# Substitutions in a minibinder against an alpha/beta hydrolase

The binder covers a surface of an alpha/beta hydrolase made up of an exposed strand, the loop that follows it, and a neighbouring helix rich in aromatic side chains. The binder, 63 residues long, brings a strand, a loop and two helices to this surface. All structures and effects described here are predictions from a structural model, plausible but untested by experiment.

Target sequence: MNDLFWNSSLGSATGEIYIPKGLGPFPGIIMFDTGSIKSTKTYATFYAEKMKEIGFLSFLVSLNLNQSSNYKINEIGSAIEYISNRKEVNNNIYLIKIEKNSFLDLNIELYKNYFQAIVSINYFDLNN

Starting binder sequence: MRIEVDFDVPDFEGEREALEYLKPIAEVILRAAEKRLSEGDADAEEAIERLRDLIEEIEEELR

Predicted complex (target, then binder):
């Protein structure tokens, strides 16, 4: 597990990058986690480690939904372009939405052609 | 050209449940990679093999 820090025109953001052994190119996964329930962070990390172990370069982005719309839009787009432009990542890139989020859904629409699959996980509380 | 799937997953604790719900995610990605290979993207072949190995591993762990 490796922390990655990058800058955008509106500020700084962080994510976690999981790089497999070898030289690549690797297939890529980008994961967006909005942090609405505690267990999603644990599961996102577990999934990123598993995918790294089998040779996927994984980028886990924790979104700060309390920021301005422009900041969030730039953060989402910057993260997608970052993984897509890495030399170690090939054209097989997949998106996992750790939690369904309407703001995220709207803002990834422009980038849907970057991904071979988009998987959304809709967590619910069994005790509700 | 793009596969989109939504899963409804109960909030859970434990590695076994995490593996149980990782398997269908890996299967969706595998379907997408198989489609890319059929469309001529040879780079998808390695992803397919790695995903099949992962799914087999998960099945053994859940046995």
């Amino acid at each position: 597990m490796n922390d990655l820090f990058w800058n955008s025109s509106l500020g700084s953001a962080t994510g976690e990058i999981y790089i497999p052994k070898g030289l690549g190119p690797f297939p890529g996964i980008i994961m967006f986690d909005t942090g609405s329930i505690k267990s999603t962070k644990t599961y996102a990390t577990f999934y990123a480690e598993k995918m790294k172990e089998i040779g996927f370069l994984s980028f886990l982005v924790s979104l700060n939904l309390n920021q301005s719309s422009n900041y969030k839009i730039n953060e989402i787009g910057s993260a997608i372009e970052y993984i897509s432009n890495r030399k170690e990542v090939n054209n097989n890139i997949y998106l996992i939405k750790i939690e369904k989020n309407s703001f995220l859904d709207l803002n990834i629409e422009l980038y849907k052609n970057y991904f071979q699959a988009i998987v959304s996980i809709n967590y619910f509380d069994l005790n509700n | 050209m793009r596969i989109e799937v939504d899963f409804d997953v109960p909030d859970f604790e434990g590695e076994r449940e995490a593996l149980e719900y990782l398997k269908p995610i890996a299967e969706v990605i595998l379907r997408a990679a198989e489609k890319r290979l059929s469309e001529g993207d040879a780079d998808a072949e390695e992803a397919i093999e790695r995903l099949r190995d992962l799914i087999e591993e998960i099945e053994e762990e859940l046995r």

Each trial alters the template, meaning the best design so far, and is compared with it. All substitutions are in the binder.

## 1. D8P

What does D8P do in the loop after the binder's strand?

The predicted effect is negative. Asp8 hydrogen-bonds to target Asn122, whereas proline rests against target Phe124 and Leu126. The strand pairing also slips, with binder Ile3 trading target Gln116 for Ser120. Proline has a constrained backbone and no amide hydrogen, which may disturb the original pairing.

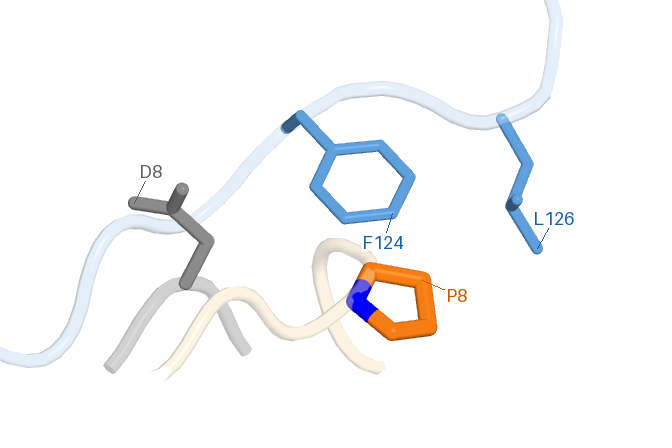
D8P near target Phe124 and Leu126, with the old binder laid onto the new pose, the old side chain gray, the new one orange and target residues blue. Each close-up shows one of several predicted models, with close polar atoms joined by dashes; the discussion ignores those that don't recur across predictions.

## 2. R36Q+L51W

How does R36Q+L51W, with one substitution in each helix, fare?

The pair is predicted to be neutral. Gln36 still touches target Gln116 but loses arginine's hydrogen bond to it. Leu51 contacts target Phe56, and the larger tryptophan also reaches target Ile29, Met51 and Tyr94. Gains and losses may cancel.

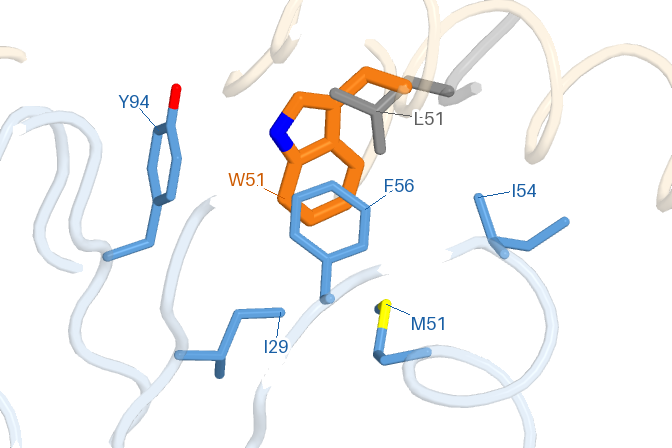
L51W among target Ile29, Met51, Ile54, Phe56 and Tyr94.

## 3. I3Y+L19Y

What follows when I3Y+L19Y puts tyrosines in the strand and first helix?

The prediction hardly changes. Tyr3 keeps the backbone hydrogen bonds to target Gln116 and Ile118 and adds contact with Ala117. Tyr19 meets target Phe46, as leucine does, and also Lys50. Strand pairing uses the backbone, which may explain the tolerance at position 3.

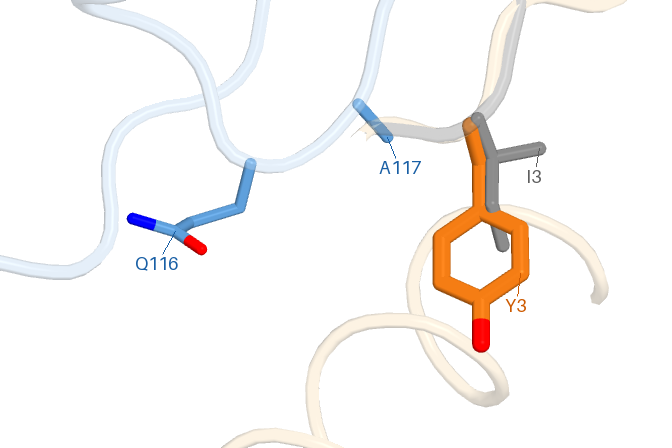
I3Y beside target Gln116 and Ala117.

## 4. F12V+R50F

What is the effect of F12V+R50F, in the loop and second helix?

It is predicted to be neutral. Val12 keeps a backbone hydrogen bond to target Tyr43 but lacks phenylalanine's packing there. Phe50 gives up arginine's hydrogen bond to the backbone of target Ile54 and adds nonpolar contact with Pro27 and Phe56, perhaps an even trade.

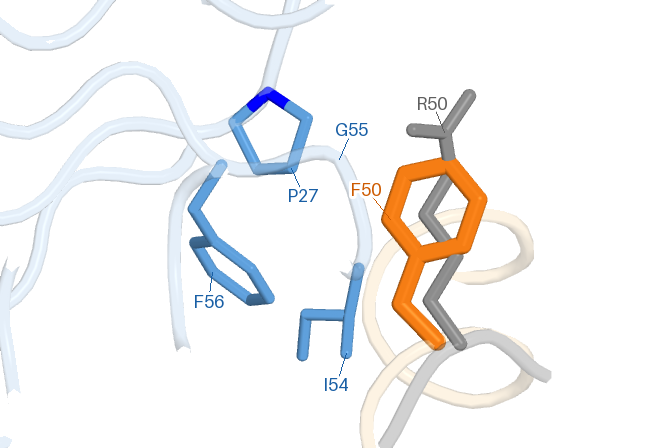
R50F with target Pro27, Ile54, Gly55 and Phe56.

## 5. I3L+I29Q+R50W

How does the template respond to I3L+I29Q+R50W?

The predicted effect is strongly negative, and the binder cannot be placed reliably. In the template, binder Ile3 pairs with the target strand, binder Ile29 lies against target Tyr94, and Arg50 meets target Ile54. Polar glutamine in a nonpolar site is a plausible cause, although the leucine or bulky tryptophan could contribute.

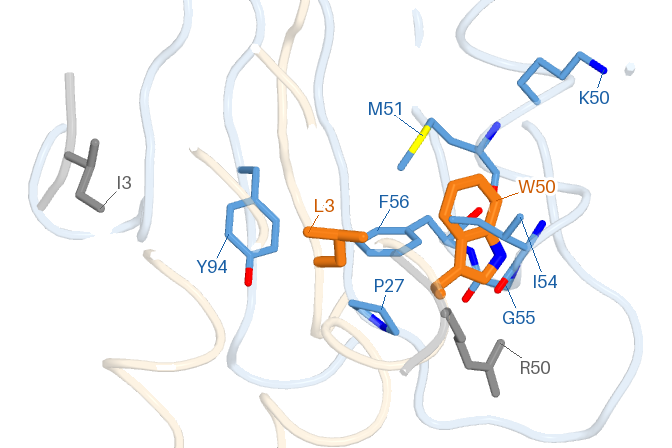
R50W and I3L, with the variant laid onto the earlier pose and target residues including Pro27, Ile54, Phe56 and Tyr94.

## 6. E13R

What does reversing a loop charge with E13R do?

The substitution is predicted to be neutral. Glu13 only grazes target Tyr43, and arginine only grazes target Leu126. Neither is closely engaged, which probably explains why the charge matters little here.

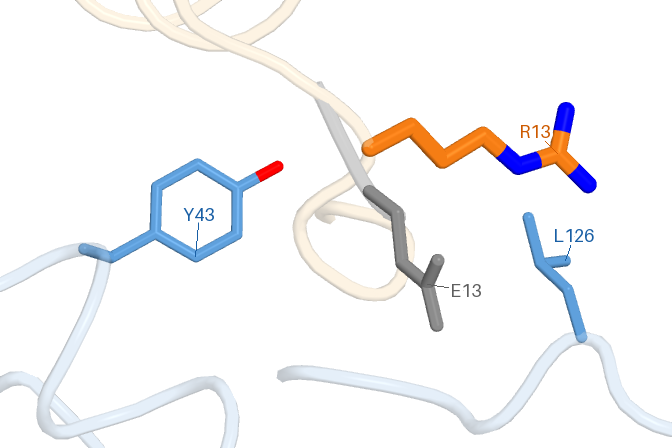
E13R near target Tyr43 and Leu126.

## 7. F12I

How does F12I, from an aromatic to a branched loop residue, fare?

Its predicted effect is negligible. The backbone hydrogen bond to target Tyr43 remains, while side-chain packing moves from Tyr43 to target Leu126. One nonpolar contact seems to stand in for another.

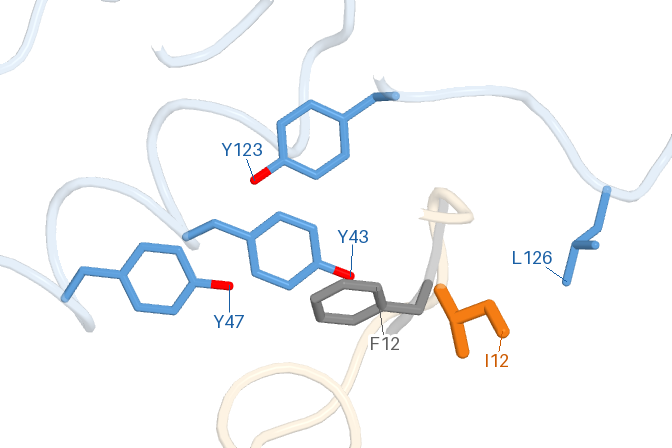
F12I with target Tyr43, Tyr47, Tyr123 and Leu126.

## 8. I25D+D41Y

What comes of I25D+D41Y, in the first helix and the loop beyond it?

The pair is predicted to be strongly deleterious, and the binder shifts position. Ile25 nestles against target Tyr47, Val119 and Ile121. Aspartate loses Val119 and hydrogen-bonds to target Tyr43, probably too little to repay burying a charge. Tyr41 also forfeits the hydrogen bond from Asp41 to target Asn92, so the cost may be shared.

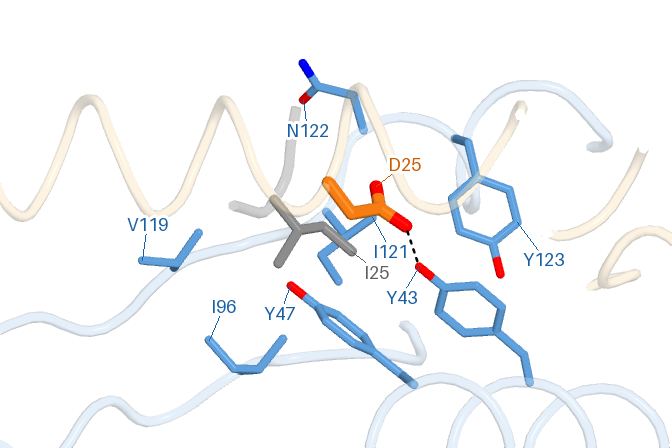
I25D among target residues including Tyr43, Tyr47, Val119 and Ile121.

## 9. E13R+A18E+Y21R

What happens with E13R+A18E+Y21R, spanning the loop and first helix?

The predicted effect is positive, and this variant becomes the template. Arg13 now lies against target Ser39 and Tyr43. Glu18 keeps alanine's contact with target Phe46 and adds Tyr43, but loses a backbone hydrogen bond to Tyr47. Arg21 reaches target Ile121, whereas Tyr21 only brushes Tyr47. Binder Asp8 also gains a salt bridge to target Lys100. Since E13R alone is neutral, the gain presumably needs at least one of its companions.

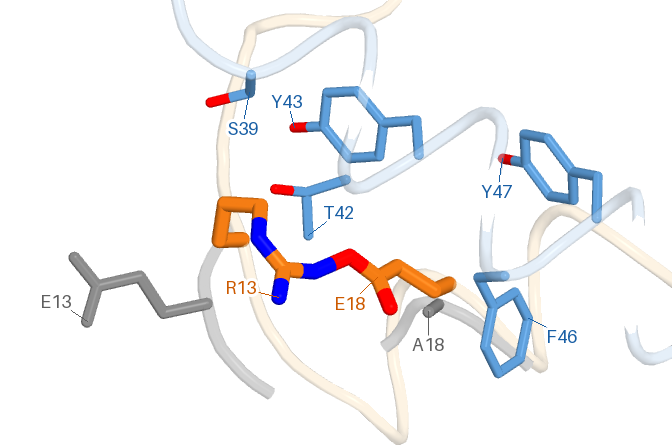
A18E and E13R with target Ser39, Thr42, Tyr43, Phe46 and Tyr47.

## 10. E18A+K35R

How does E18A+K35R in the first helix compare?

It is predicted to be neutral. Ala18 retains contact with target Tyr43 and Phe46, touches Tyr47 and restores the backbone bond to it, but binder Asp8 loses its salt bridge. Neither lysine nor arginine at position 35 makes lasting contact with the target.

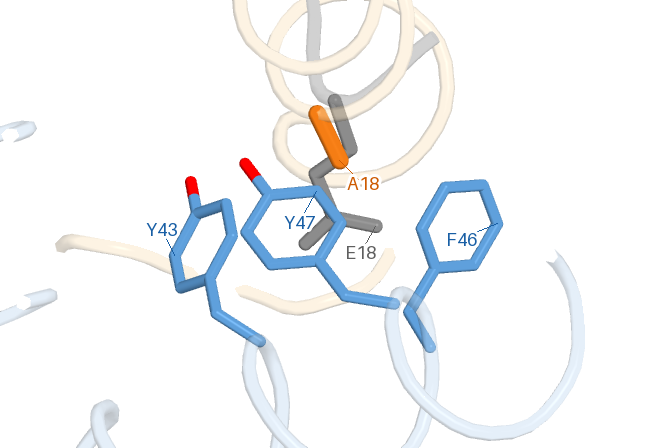
E18A beside target Tyr43, Phe46 and Tyr47.

## 11. M1H+F12I

What does M1H+F12I do at the binder's N-terminus and loop?

The pair is predicted to be beneficial, and both substitutions enter the template. Met1 skims target Gln116, while histidine has no stable partner. Ile12 exchanges a backbone bond to target Tyr43 for packing against Leu126. Binder Arg2 gains a hydrogen bond to target Asn113, and binder Phe7 regains backbone pairing with target Asn122. F12I is neutral in the starting design, so the benefit may depend on His1 or the changed surroundings.

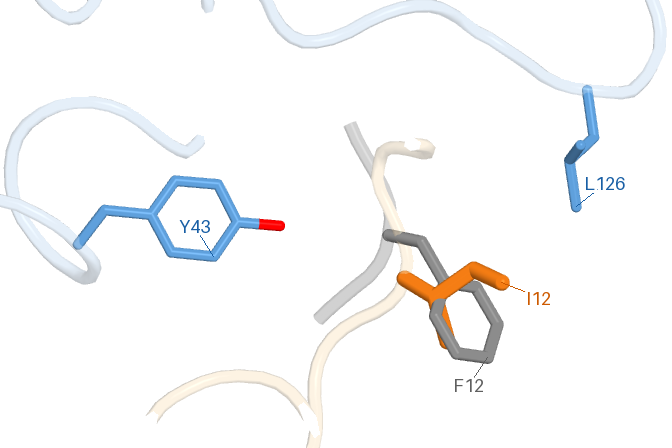
F12I near target Tyr43 and Leu126.

## 12. E18A+R50M

What results from removing a charge from each helix with E18A+R50M?

The predicted effect is neutral. In this template Glu18 contacts only target Phe46, and alanine adds Tyr43 and Tyr47. Met50 leans on target Ile54, as arginine does. New salt bridges from the binder's loop may be offset by losses, including the backbone bond between binder Phe7 and target Asn122.

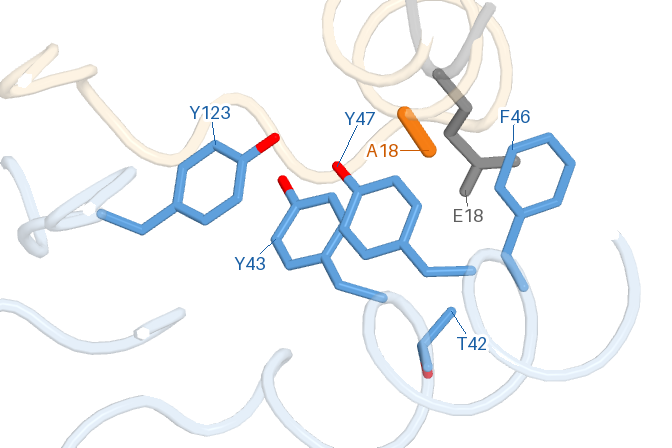
E18A with target Thr42, Tyr43, Phe46, Tyr47 and Tyr123.

## 13. R36F+L51N

How do the two helices take R36F+L51N?

The pair is predicted to be highly deleterious, leaving no dependable model of the complex. In the template, Arg36 touches target Gln116, and Leu51 covers target Ile54 and Phe56. Tryptophan is tolerated at position 51 in trial 2, so small, polar asparagine may remove needed hydrophobic packing. A cost from Phe36 cannot be excluded.

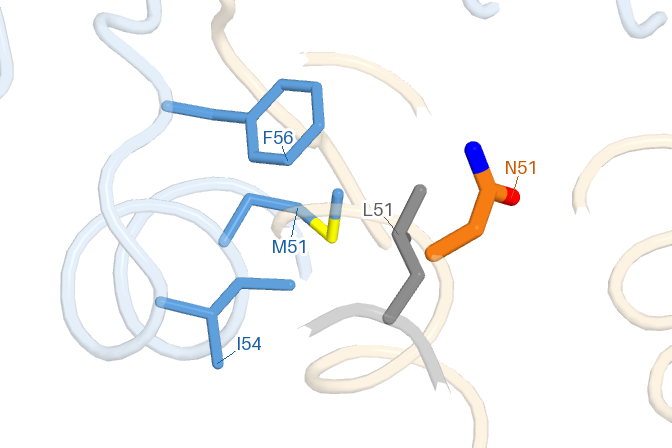
L51N near target Met51, Ile54 and Phe56, with the variant laid onto the earlier pose.

## 14. I25Y+I29E

What does I25Y+I29E do on adjacent turns of the first helix?

The predicted effect is strongly negative, and the binder's placement becomes uncertain. In the template, binder Ile25 fits against target Tyr47, Ile96 and Ile121, and binder Ile29 against target Phe56 and Tyr94. Tyrosine may crowd the first site and glutamate may bury a charge in the second, though their effects cannot be separated.

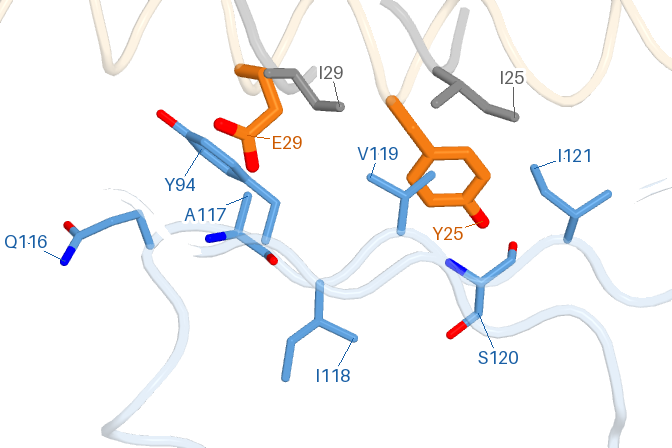
I25Y and I29E near target Tyr94 and Gln116 through Ile121, with the variant laid onto the earlier pose.

## 15. D6E+E18A+A32E

Where does D6E+E18A+A32E, in the strand and first helix, leave the design?

It is predicted to stay about level. Glu6 moves aspartate's hydrogen bond from target Ser120 to Asn122. Ala18 adds target Tyr43 to its Phe46 contact. Glu32 keeps alanine's contact with target Tyr94, hydrogen-bonds to it and reaches Gln116 and Ala117. Lost loop contacts, such as binder Ile12 with target Leu126, may balance these additions.

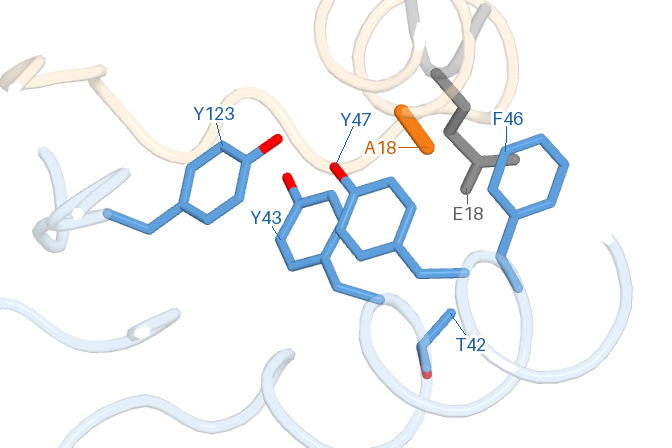
E18A near target Thr42, Tyr43, Phe46, Tyr47 and Tyr123.

## 16. E18A

What does E18A do by itself?

The predicted effect is positive, and the substitution is kept. Alanine sits against target Tyr43 and Phe46, where glutamate meets only Phe46. Binder Asp8 regains its salt bridge to target Lys100, and Asp8 and Val9 form backbone bonds with target Ile121, although some other loop contacts disappear. A small side chain may suit this aromatic patch. However, E18A also appears in three neutral combinations, so its benefit seems to depend on context in a way the contacts do not fully explain.

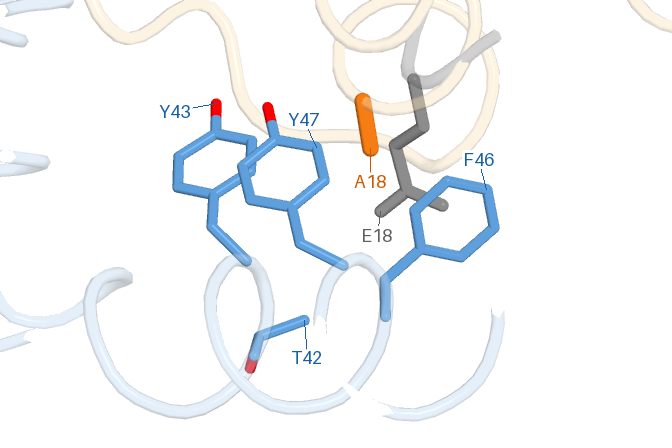
E18A beside target Thr42, Tyr43, Phe46 and Tyr47.

## The resulting design

The best design comes from trial 16 and is predicted to be far better than the start. It carries M1H+F12I+E13R+Y21R, with position 18 back at alanine.

Final binder sequence: HRIEVDFDVPDIRGEREALERLKPIAEVILRAAEKRLSEGDADAEEAIERLRDLIEEIEEELR

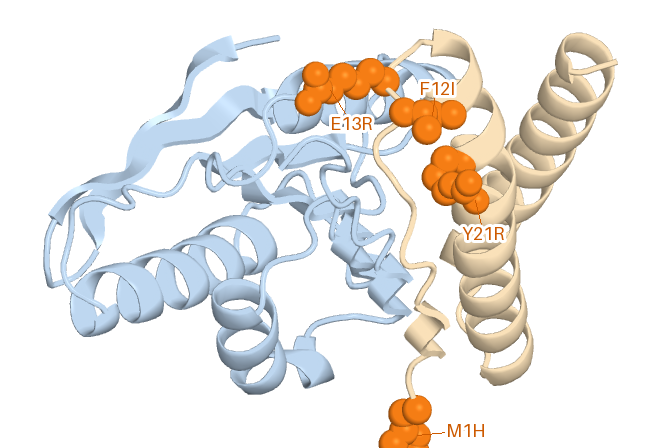
The whole final complex, with the target pale blue, the binder pale orange and side chains that differ from the start as orange spheres.

## What does this target want from a binder?

The predictions favor a binder whose backbone, through positions 3 to 11, pairs with the target between Gln116 and Phe124. Aspartate at binder position 8 suits target Lys100 and Asn122, while proline there is disfavored.

They also favor a hydrophobic face on the binder's helices: isoleucine at 25 against target Tyr47, Ile96 and Ile121, isoleucine at 29 against target Phe56 and Tyr94, and leucine or possibly a larger nonpolar residue at 51 beside target Phe56. Every large predicted loss includes a polar or charged substitution at one of these positions. Each comes with other changes, but the pattern argues against such residues there.

Near target Tyr43 and Phe46, the predictions favor alanine at binder position 18 in the company of His1, Ile12, Arg13 and Arg21, none of which shows a benefit in isolation. Extra aromatic bulk at binder positions 3, 19 and 50 brings no predicted gain in the combinations tried, so added contact alone is a poor guide to a better design.